The starting design is a helical minibinder of 64 residues, set against an archaeal pyridoxamine 5'-phosphate oxidase N-terminal domain-containing protein.

Starting design: GPTEEEYAEMLEDLLAEIDQLFEEAGELSEYMKSFFGFVKKLMKSGMSAKQKYHALKAVKRHFF

Target: MKIVHASPGFGSKLTEEQAIDFLSNSKLNLLLGTIDDKGEPNVHPVWYLYDNGKLYVETSKTAKKAANIKIRNSIYFCIDDEKMPYKGVRGKGIAKISDDVNANIPIAEKIMIKYTGNLENEVAKFLMDGVKKGLSVILEITPKYLATWDHSTGFTEP

Predicted starting complex, target first:
């Protein structure tokens, strides 16, 4: 995975191991940038799963973000820890839409467990019912690169 | 963070926003109608305003 410094001259970039740890363990929203049918930017806060170099997002198959990606599969992603010292990951990516219910179920389950703690609560039950009925899709995002920052050293060194 | 009273106001605003979005959508799919069932069940629950707000916001993002 290509990793670059998002803010040269302040702080440091994440190492590959640190970037994987951040993406794998963060319960922050992913801010998903899409391009609408007018060619204009849209930004969607979403839950995500990072697995084996890819980002996964679960959404209704008729959601605006899914419709936009069907037109133009170029996306931007950003996960930003606003708690000081700041760190995060952003970059460009290509999205694919999966409507394969059997492949989507385990991915959606991992997302629900990650953000809600279990599969037995009302949010997870409602959303998983939609996944199992084929009413939702998984957006599979392949990052082109990771632009990373860690500002912890920037506040202690000039 | 917001107080329970602030979350109750945010929750009322979020419900109004959802109603407007569904009115603008026109004909509702069965999946969208099931979301109203979820909302009614959530509002009748003993969950706090904070819990209801975050649950509703999470499911709203799924549709929009």
């Amino acid at each position: 995975m290509k990793i670059v410094h998002a803010s040269p001259g302040f702080g440091s970039k994440l190492t590959e191991e640190q970037a994987i740890d951040f993406l794998s363990n963060s319960k922050l929203n992913l801010l998903l940038g899409t391009i609408d049918d007018k060619g204009e930017p849209n930004v969607h806060p979403v839950w995500y799963l990072y697995d084996n170099g890819k980002l996964y997002v679960e959404t209704s198959k008729t959601a605006k973000k899914a419709a936009n990606i069907k037109i133009r599969n170029s996306i931007y992603f950003c996960i930003d820890d606003e708690k000081m010292p700041y760190k995060g990951v952003r970059g460009k990516g290509i999205a694919k839409i999966s409507d394969d219910v059997n492949a989507n179920i385990p991915i959606a389950e991992k997302i629900m467990i990650k953000y809600t703690g279990n599969l037995e609560n009302e949010v997870a039950k409602f959303l998983m019912d939609g996944v199992k009925k084929g009413l939702s899709v998984i957006l599979e995002i392949t990052p082109k690169y990771l632009a990373t920052w860690d500002h912890s050293t920037g506040f202690t060194e000039p | 963070g917001p107080t329970e009273e602030e979350y109750a106001e945010m929750l009322e605003d979020l419900l109004a926003e959802i109603d407007q979005l569904f009115e603008e959508a026109g004909e509702l799919s069965e999946y969208m109608k099931s979301f109203f069932g979820f909302v009614k069940k959530l509002m009748k629950s003993g969950m706090s305003a904070k819990q209801k707000y975050h649950a509703l916001k999470a499911v709203k993002r799924h549709f929009f």

Every structure and binding change described here is a computational prediction, not an observation.

The binder's second helix lays F35 and F38 against target F126, with Y31 on target G130 and L135, and K41 paired with target E122. From the third helix, V59 and F63 also meet target F126, while A58 rests on target W47 and R61 on target P45. Binder H62 lies along the target strand running from E58 to S60. Each step alters the current lead, the best design so far.

## Step 1: F38D

Binder F38 rests on E122, V123 and F126 of a target helix. If F38D is introduced, the predicted verdict for binding is severe impairment. The binder can no longer be placed with confidence, probably because a short, charged side chain cannot cover this largely nonpolar patch.

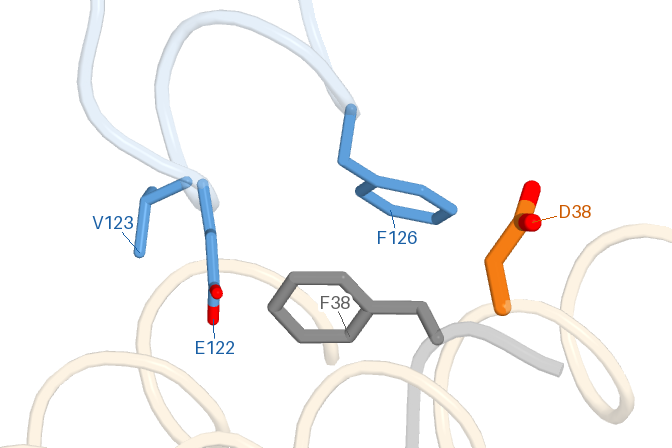
F38D beside target E122, V123 and F126, with the old side chain gray, the new one orange and the target's residues blue. These views use one predicted model apiece and draw its polar contacts as dashes; the text follows the consensus of the predictions, so the two can differ.

## Step 2: K41P and F64W

Binder K41 forms a salt bridge with target E122, and the terminal F64 grazes target H44, K64 and K65. Computed affinity following K41P and F64W turns out lower. Proline makes no lasting contact, and tryptophan stays peripheral. Proline may disturb the second helix, though the swaps are not tested apart.

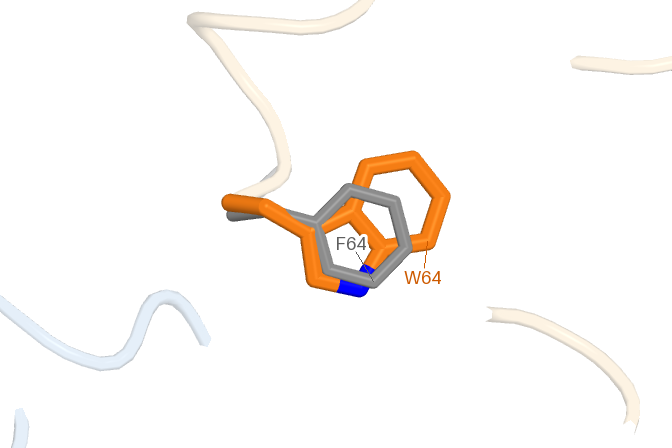
F64W, with no target residue near enough to be drawn.

## Step 3: F38K

Lysine replaces the ring covering target E122, V123 and F126. With F38K, the design is predicted to rank far below the current lead as a binder. No reliable pose emerges. A positive charge might seem to suit target E122, but apparently cannot make up for the lost nonpolar packing.

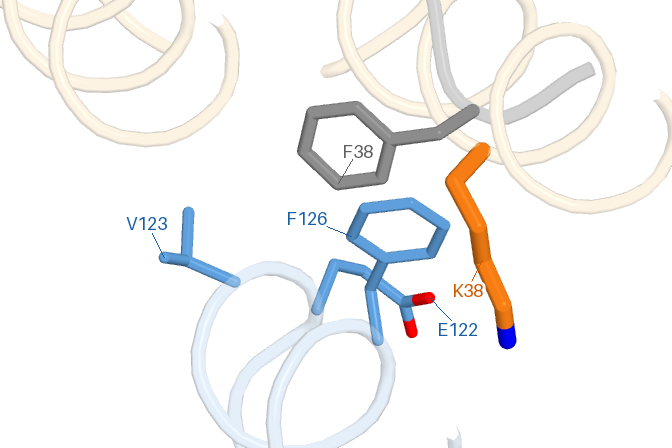
F38K with target E122, V123 and F126.

## Step 4: Y31F and V59A

Binder Y31 lies on target G130 and L135, and V59 nestles among target V123, F126 and L127. If Y31F and V59A are introduced, binding is expected to suffer. The resulting pose is uncertain, so contacts offer no explanation. Alanine may leave a hydrophobic gap, but the missing tyrosine hydroxyl could also matter.

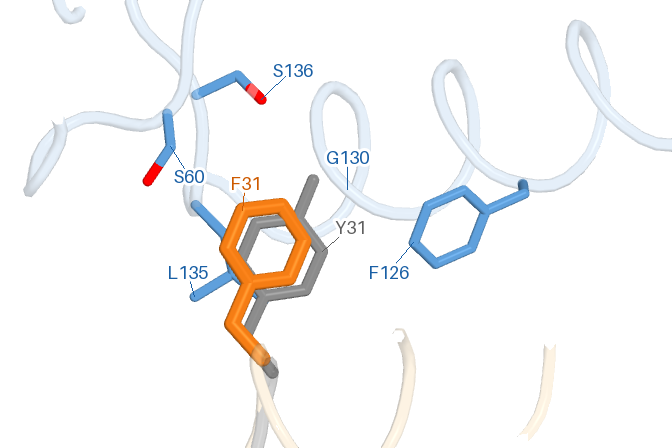
Y31F with target S60, F126, G130, L135 and S136.

## Step 5: F38V and F64H

Binder F38 spans target E122, V123 and F126, while F64 only brushes target H44, K64 and K65. Modelled affinity following F38V and F64H turns out lower. V38 reaches only target F126, and binder V59 loses target L127. In exchange, H64 forms backbone hydrogen bonds with target K64 and K65, and binder Y31 and S34 meet target F126. Reduced hydrophobic coverage plausibly outweighs these gains, although neither swap is isolated.

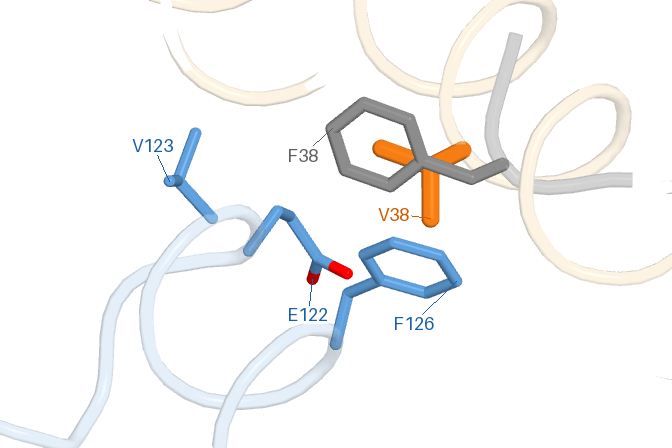
F38V with target E122, V123 and F126.

## Step 6: A58F

Binder A58 sets its methyl group against target W47. With A58F, predicted binding falls below that of the current lead. The ring keeps that contact and reaches target L127, but binder V59 loses its own hold on L127. The added bulk seems to displace a neighbor's packing.

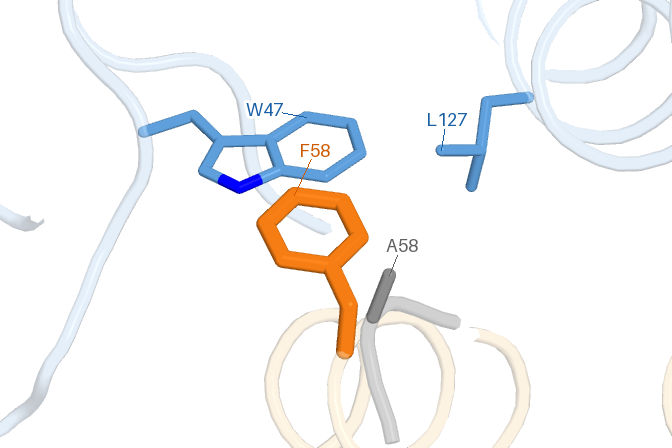
A58F with target W47 and L127.

## Step 7: F38Y

This swap adds a hydroxyl to the ring lying on target E122, V123 and F126. If F38Y is introduced, the computed verdict is impaired binding. Tyrosine retains only target F126. Aromatic character alone appears insufficient, perhaps because the ring must shift to accommodate its polar tip.

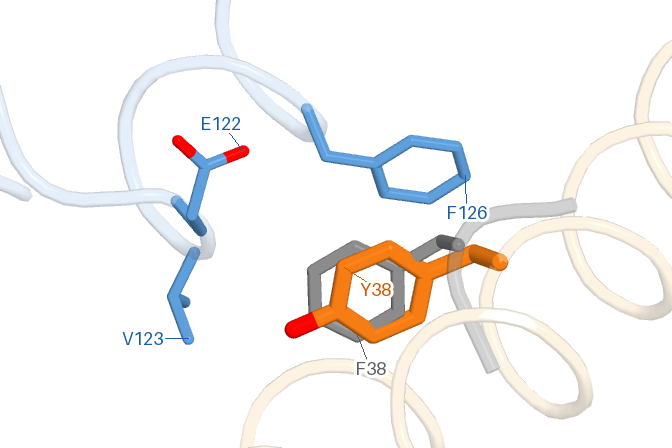
F38Y with target E122, V123 and F126.

## Step 8: K41N

Binder K41 pairs its charge with target E122. Predicted affinity following K41N turns out essentially unchanged, and the swap is not kept. Asparagine holds no persistent contact, so the salt bridge seems to contribute little, as is common where water competes for charged groups. Its loss is therefore unlikely to explain step 2.

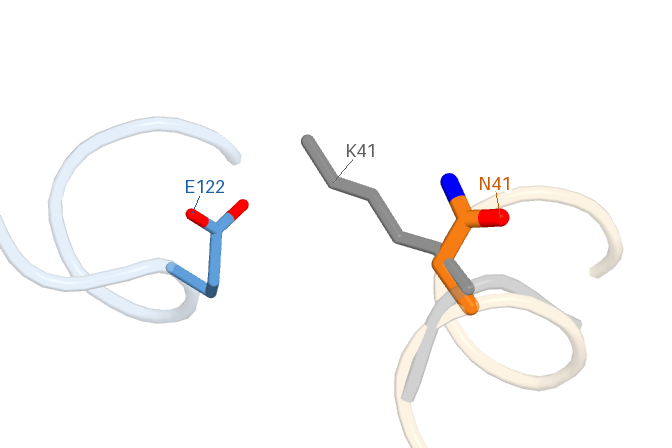
K41N with target E122.

## Step 9: K41H

Histidine now replaces the lysine bridging to target E122. With K41H, the design is expected to rank alongside the current lead, which stays in place. H41 hydrogen-bonds to target E122. A salt bridge, a hydrogen bond and no steady contact thus fare alike, suggesting a tolerant position.

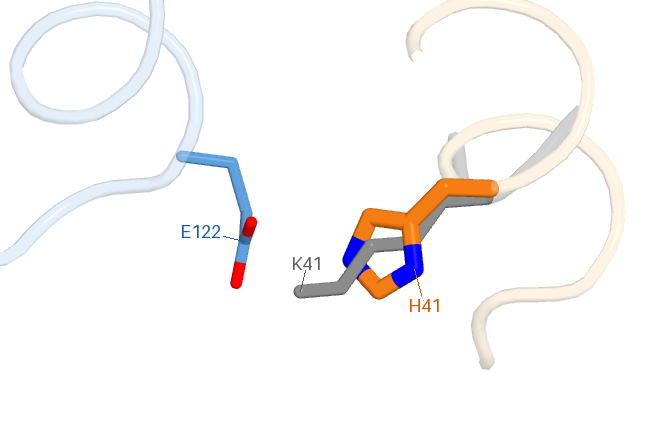
K41H with target E122.

## Step 10: F38N

A neutral amide replaces the ring on target E122, V123 and F126. If F38N is introduced, modelled binding is greatly impaired. As with aspartate and lysine, no dependable pose is found. The shared problem is probably the loss of hydrophobic surface, since it arises even without a charge.

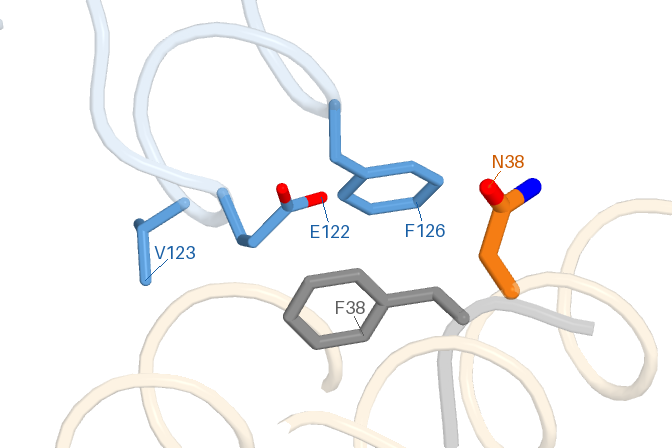
F38N with target E122, V123 and F126.

## Step 11: H62V

Binder H62 hydrogen-bonds to target E58, touches T59, S60 and L127, and bonds through its backbone to T59 and S60. Predicted affinity following H62V turns out much higher, and this variant becomes the current lead.

Valine keeps the backbone bonds and packs against target E58, T59, S60 and L127. Binder Y31 and S34 also settle on target F126, and Y31 gains a hydrogen bond to target S136. A compact, branched, nonpolar side chain likely fits beside the strand better than histidine, whose hydrogen bond may not repay the cost of burying a polar ring.

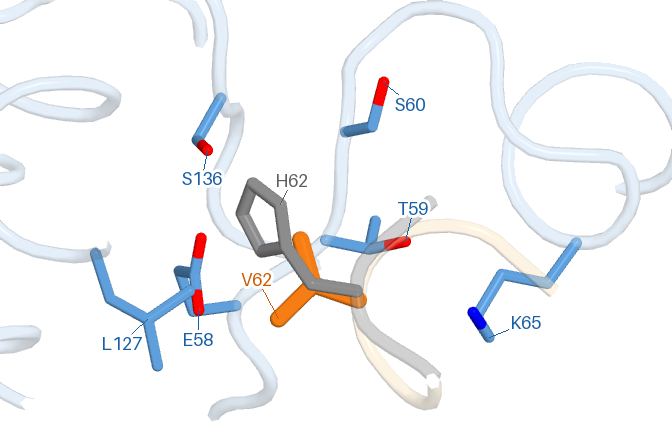
H62V with target E58, T59, S60, K65, L127 and S136.

## Step 12: F35N and A55I

Binder F35 leans on target F126, and A55 scarcely reaches target V123. With F35N and A55I, the design is computed to bind far more weakly than the current lead. Its placement becomes uncertain. Asparagine may strip away useful packing, isoleucine may crowd the interface, or both.

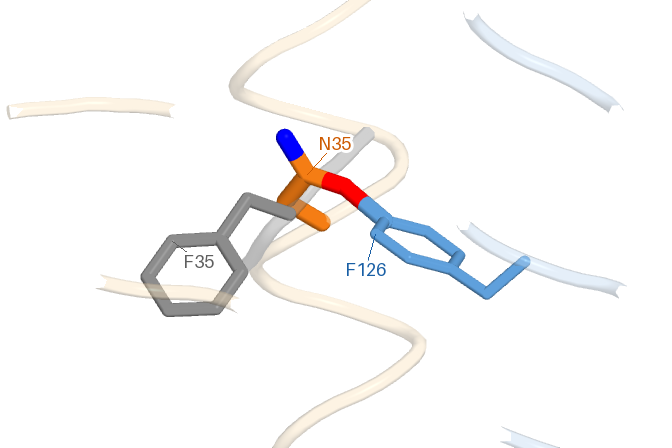
F35N with target F126.

## Step 13: F63V

In the current lead, binder F63 rests against target S60 and F126. If F63V is introduced, the predicted verdict for binding is improvement, and the swap is carried forward with H62V.

Valine only skims target S60, A63 and F126. Binder Y31 loses its bond to target S136, and V62 its packing on target S60, but F64 gains a backbone hydrogen bond with target K64. The smaller residue may let the binder's tail settle against the target, though the contacts explain the gain only partly.

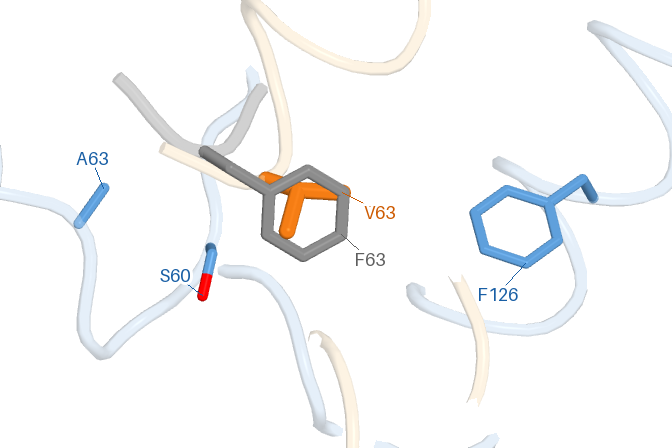
F63V with target S60, A63 and F126.

## Step 14: A55S

Binder A55 makes only glancing contact with target V123. Computed affinity following A55S turns out about the same, and alanine stays. Serine touches that residue just as lightly, so its hydroxyl presumably finds little to gain or disturb.

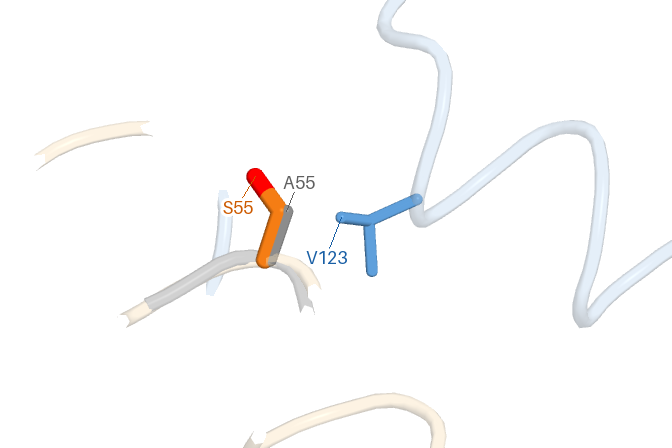
A55S with target V123.

## Step 15: V63Q

Binder V63 sits lightly by target S60, A63 and F126. With V63Q, predicted binding ranks far below that of the current lead. Glutamine hydrogen-bonds to target E58 and the S60 backbone and packs against T59 and L127, while binder V62 gains contact with target W47 and K65. Yet binder Y31, S34 and V59 lose target G130, F126 and V123, respectively. Drawing glutamine inward seems to shift the binder away from the target helix, at a cost the new bonds do not cover.

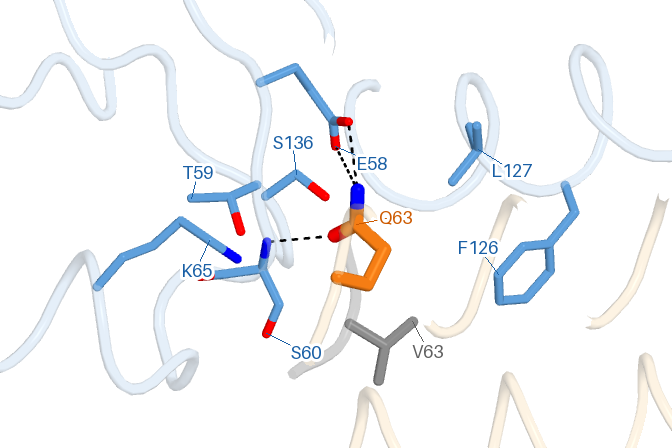
V63Q with target E58, T59, S60, K65, F126, L127 and S136.

## Step 16: Y31F and V62H

Binder Y31 touches target S60, F126, G130 and L135, while V62 packs against target E58, T59 and L127. Modelled affinity following Y31F and V62H turns out much lower. F31 preserves the tyrosine's contacts. H62 keeps the backbone bonds and target L127, but trades packing on E58 and T59 for hydrogen bonds to E58 and contact with W47. Step 11 makes histidine the likelier cause, without ruling out a share for Y31F.

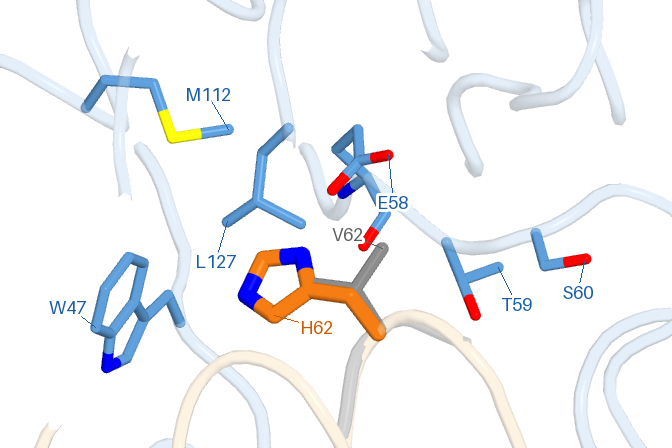
V62H with target W47, E58, T59, S60, M112 and L127.

## Step 17: S29D and S34M

Binder S29, in a loop, hardly reaches target T62, and S34, on the second helix, touches target F126. With S29D and S34M, the design is predicted to rank above the current lead as a binder, and both swaps are kept. D29 hydrogen-bonds to target T62, while M34 stretches across target F126, D129, K133 and L135. The polar bond and the broader packing may each help, but their shares cannot be separated.

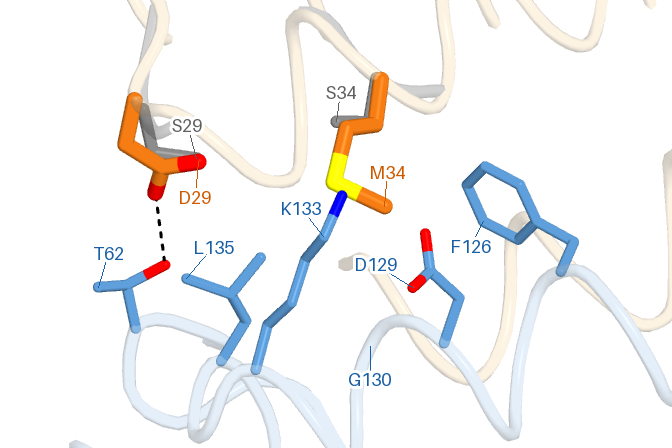
S29D and S34M with target T62, F126, D129, G130, K133 and L135.

## What the predictions favor

The best design overall comes from step 17 and carries S29D, S34M, H62V and F63V. Its interface is modelled with confidence, and it is predicted to bind far better than the start.

Final design: GPTEEEYAEMLEDLLAEIDQLFEEAGELDEYMKMFFGFVKKLMKSGMSAKQKYHALKAVKRVVF

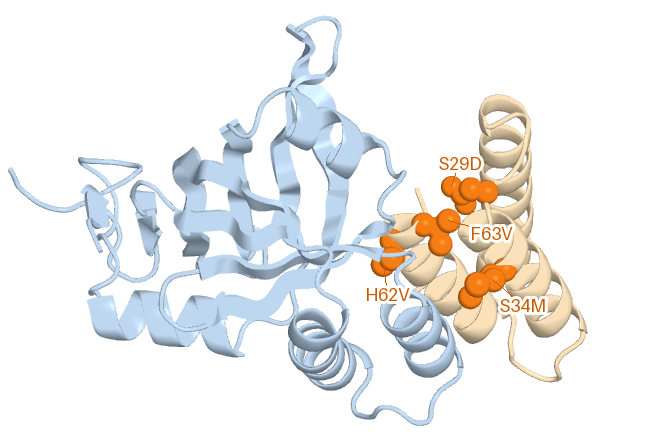
The whole final complex, with the target pale blue, the binder pale orange and the side chains that differ from the start as orange spheres.

The predictions favor hydrophobic coverage of the target helix around F126, joined to backbone hydrogen bonds along target T59, S60, K64 and K65. Binder position 38 does best with phenylalanine, and position 62 with valine in preference to histidine. Binder Y31, V59 and R61 complete the core contacts, though none is varied alone. Modest size suits binder positions 58 and 63, as alanine and valine, and D29 with M34 extends the interface. Binder position 41 tolerates several polar side chains, and 55 accepts alanine or serine.

The same predictions argue against charged or polar groups at binder position 38, glutamine at 63, and phenylalanine at 58 or 63. Paired swaps cast less certain doubt on K41P, V59A, F35N and A55I. Above all, they disfavor new hydrogen bonds bought at the expense of packing against the target helix.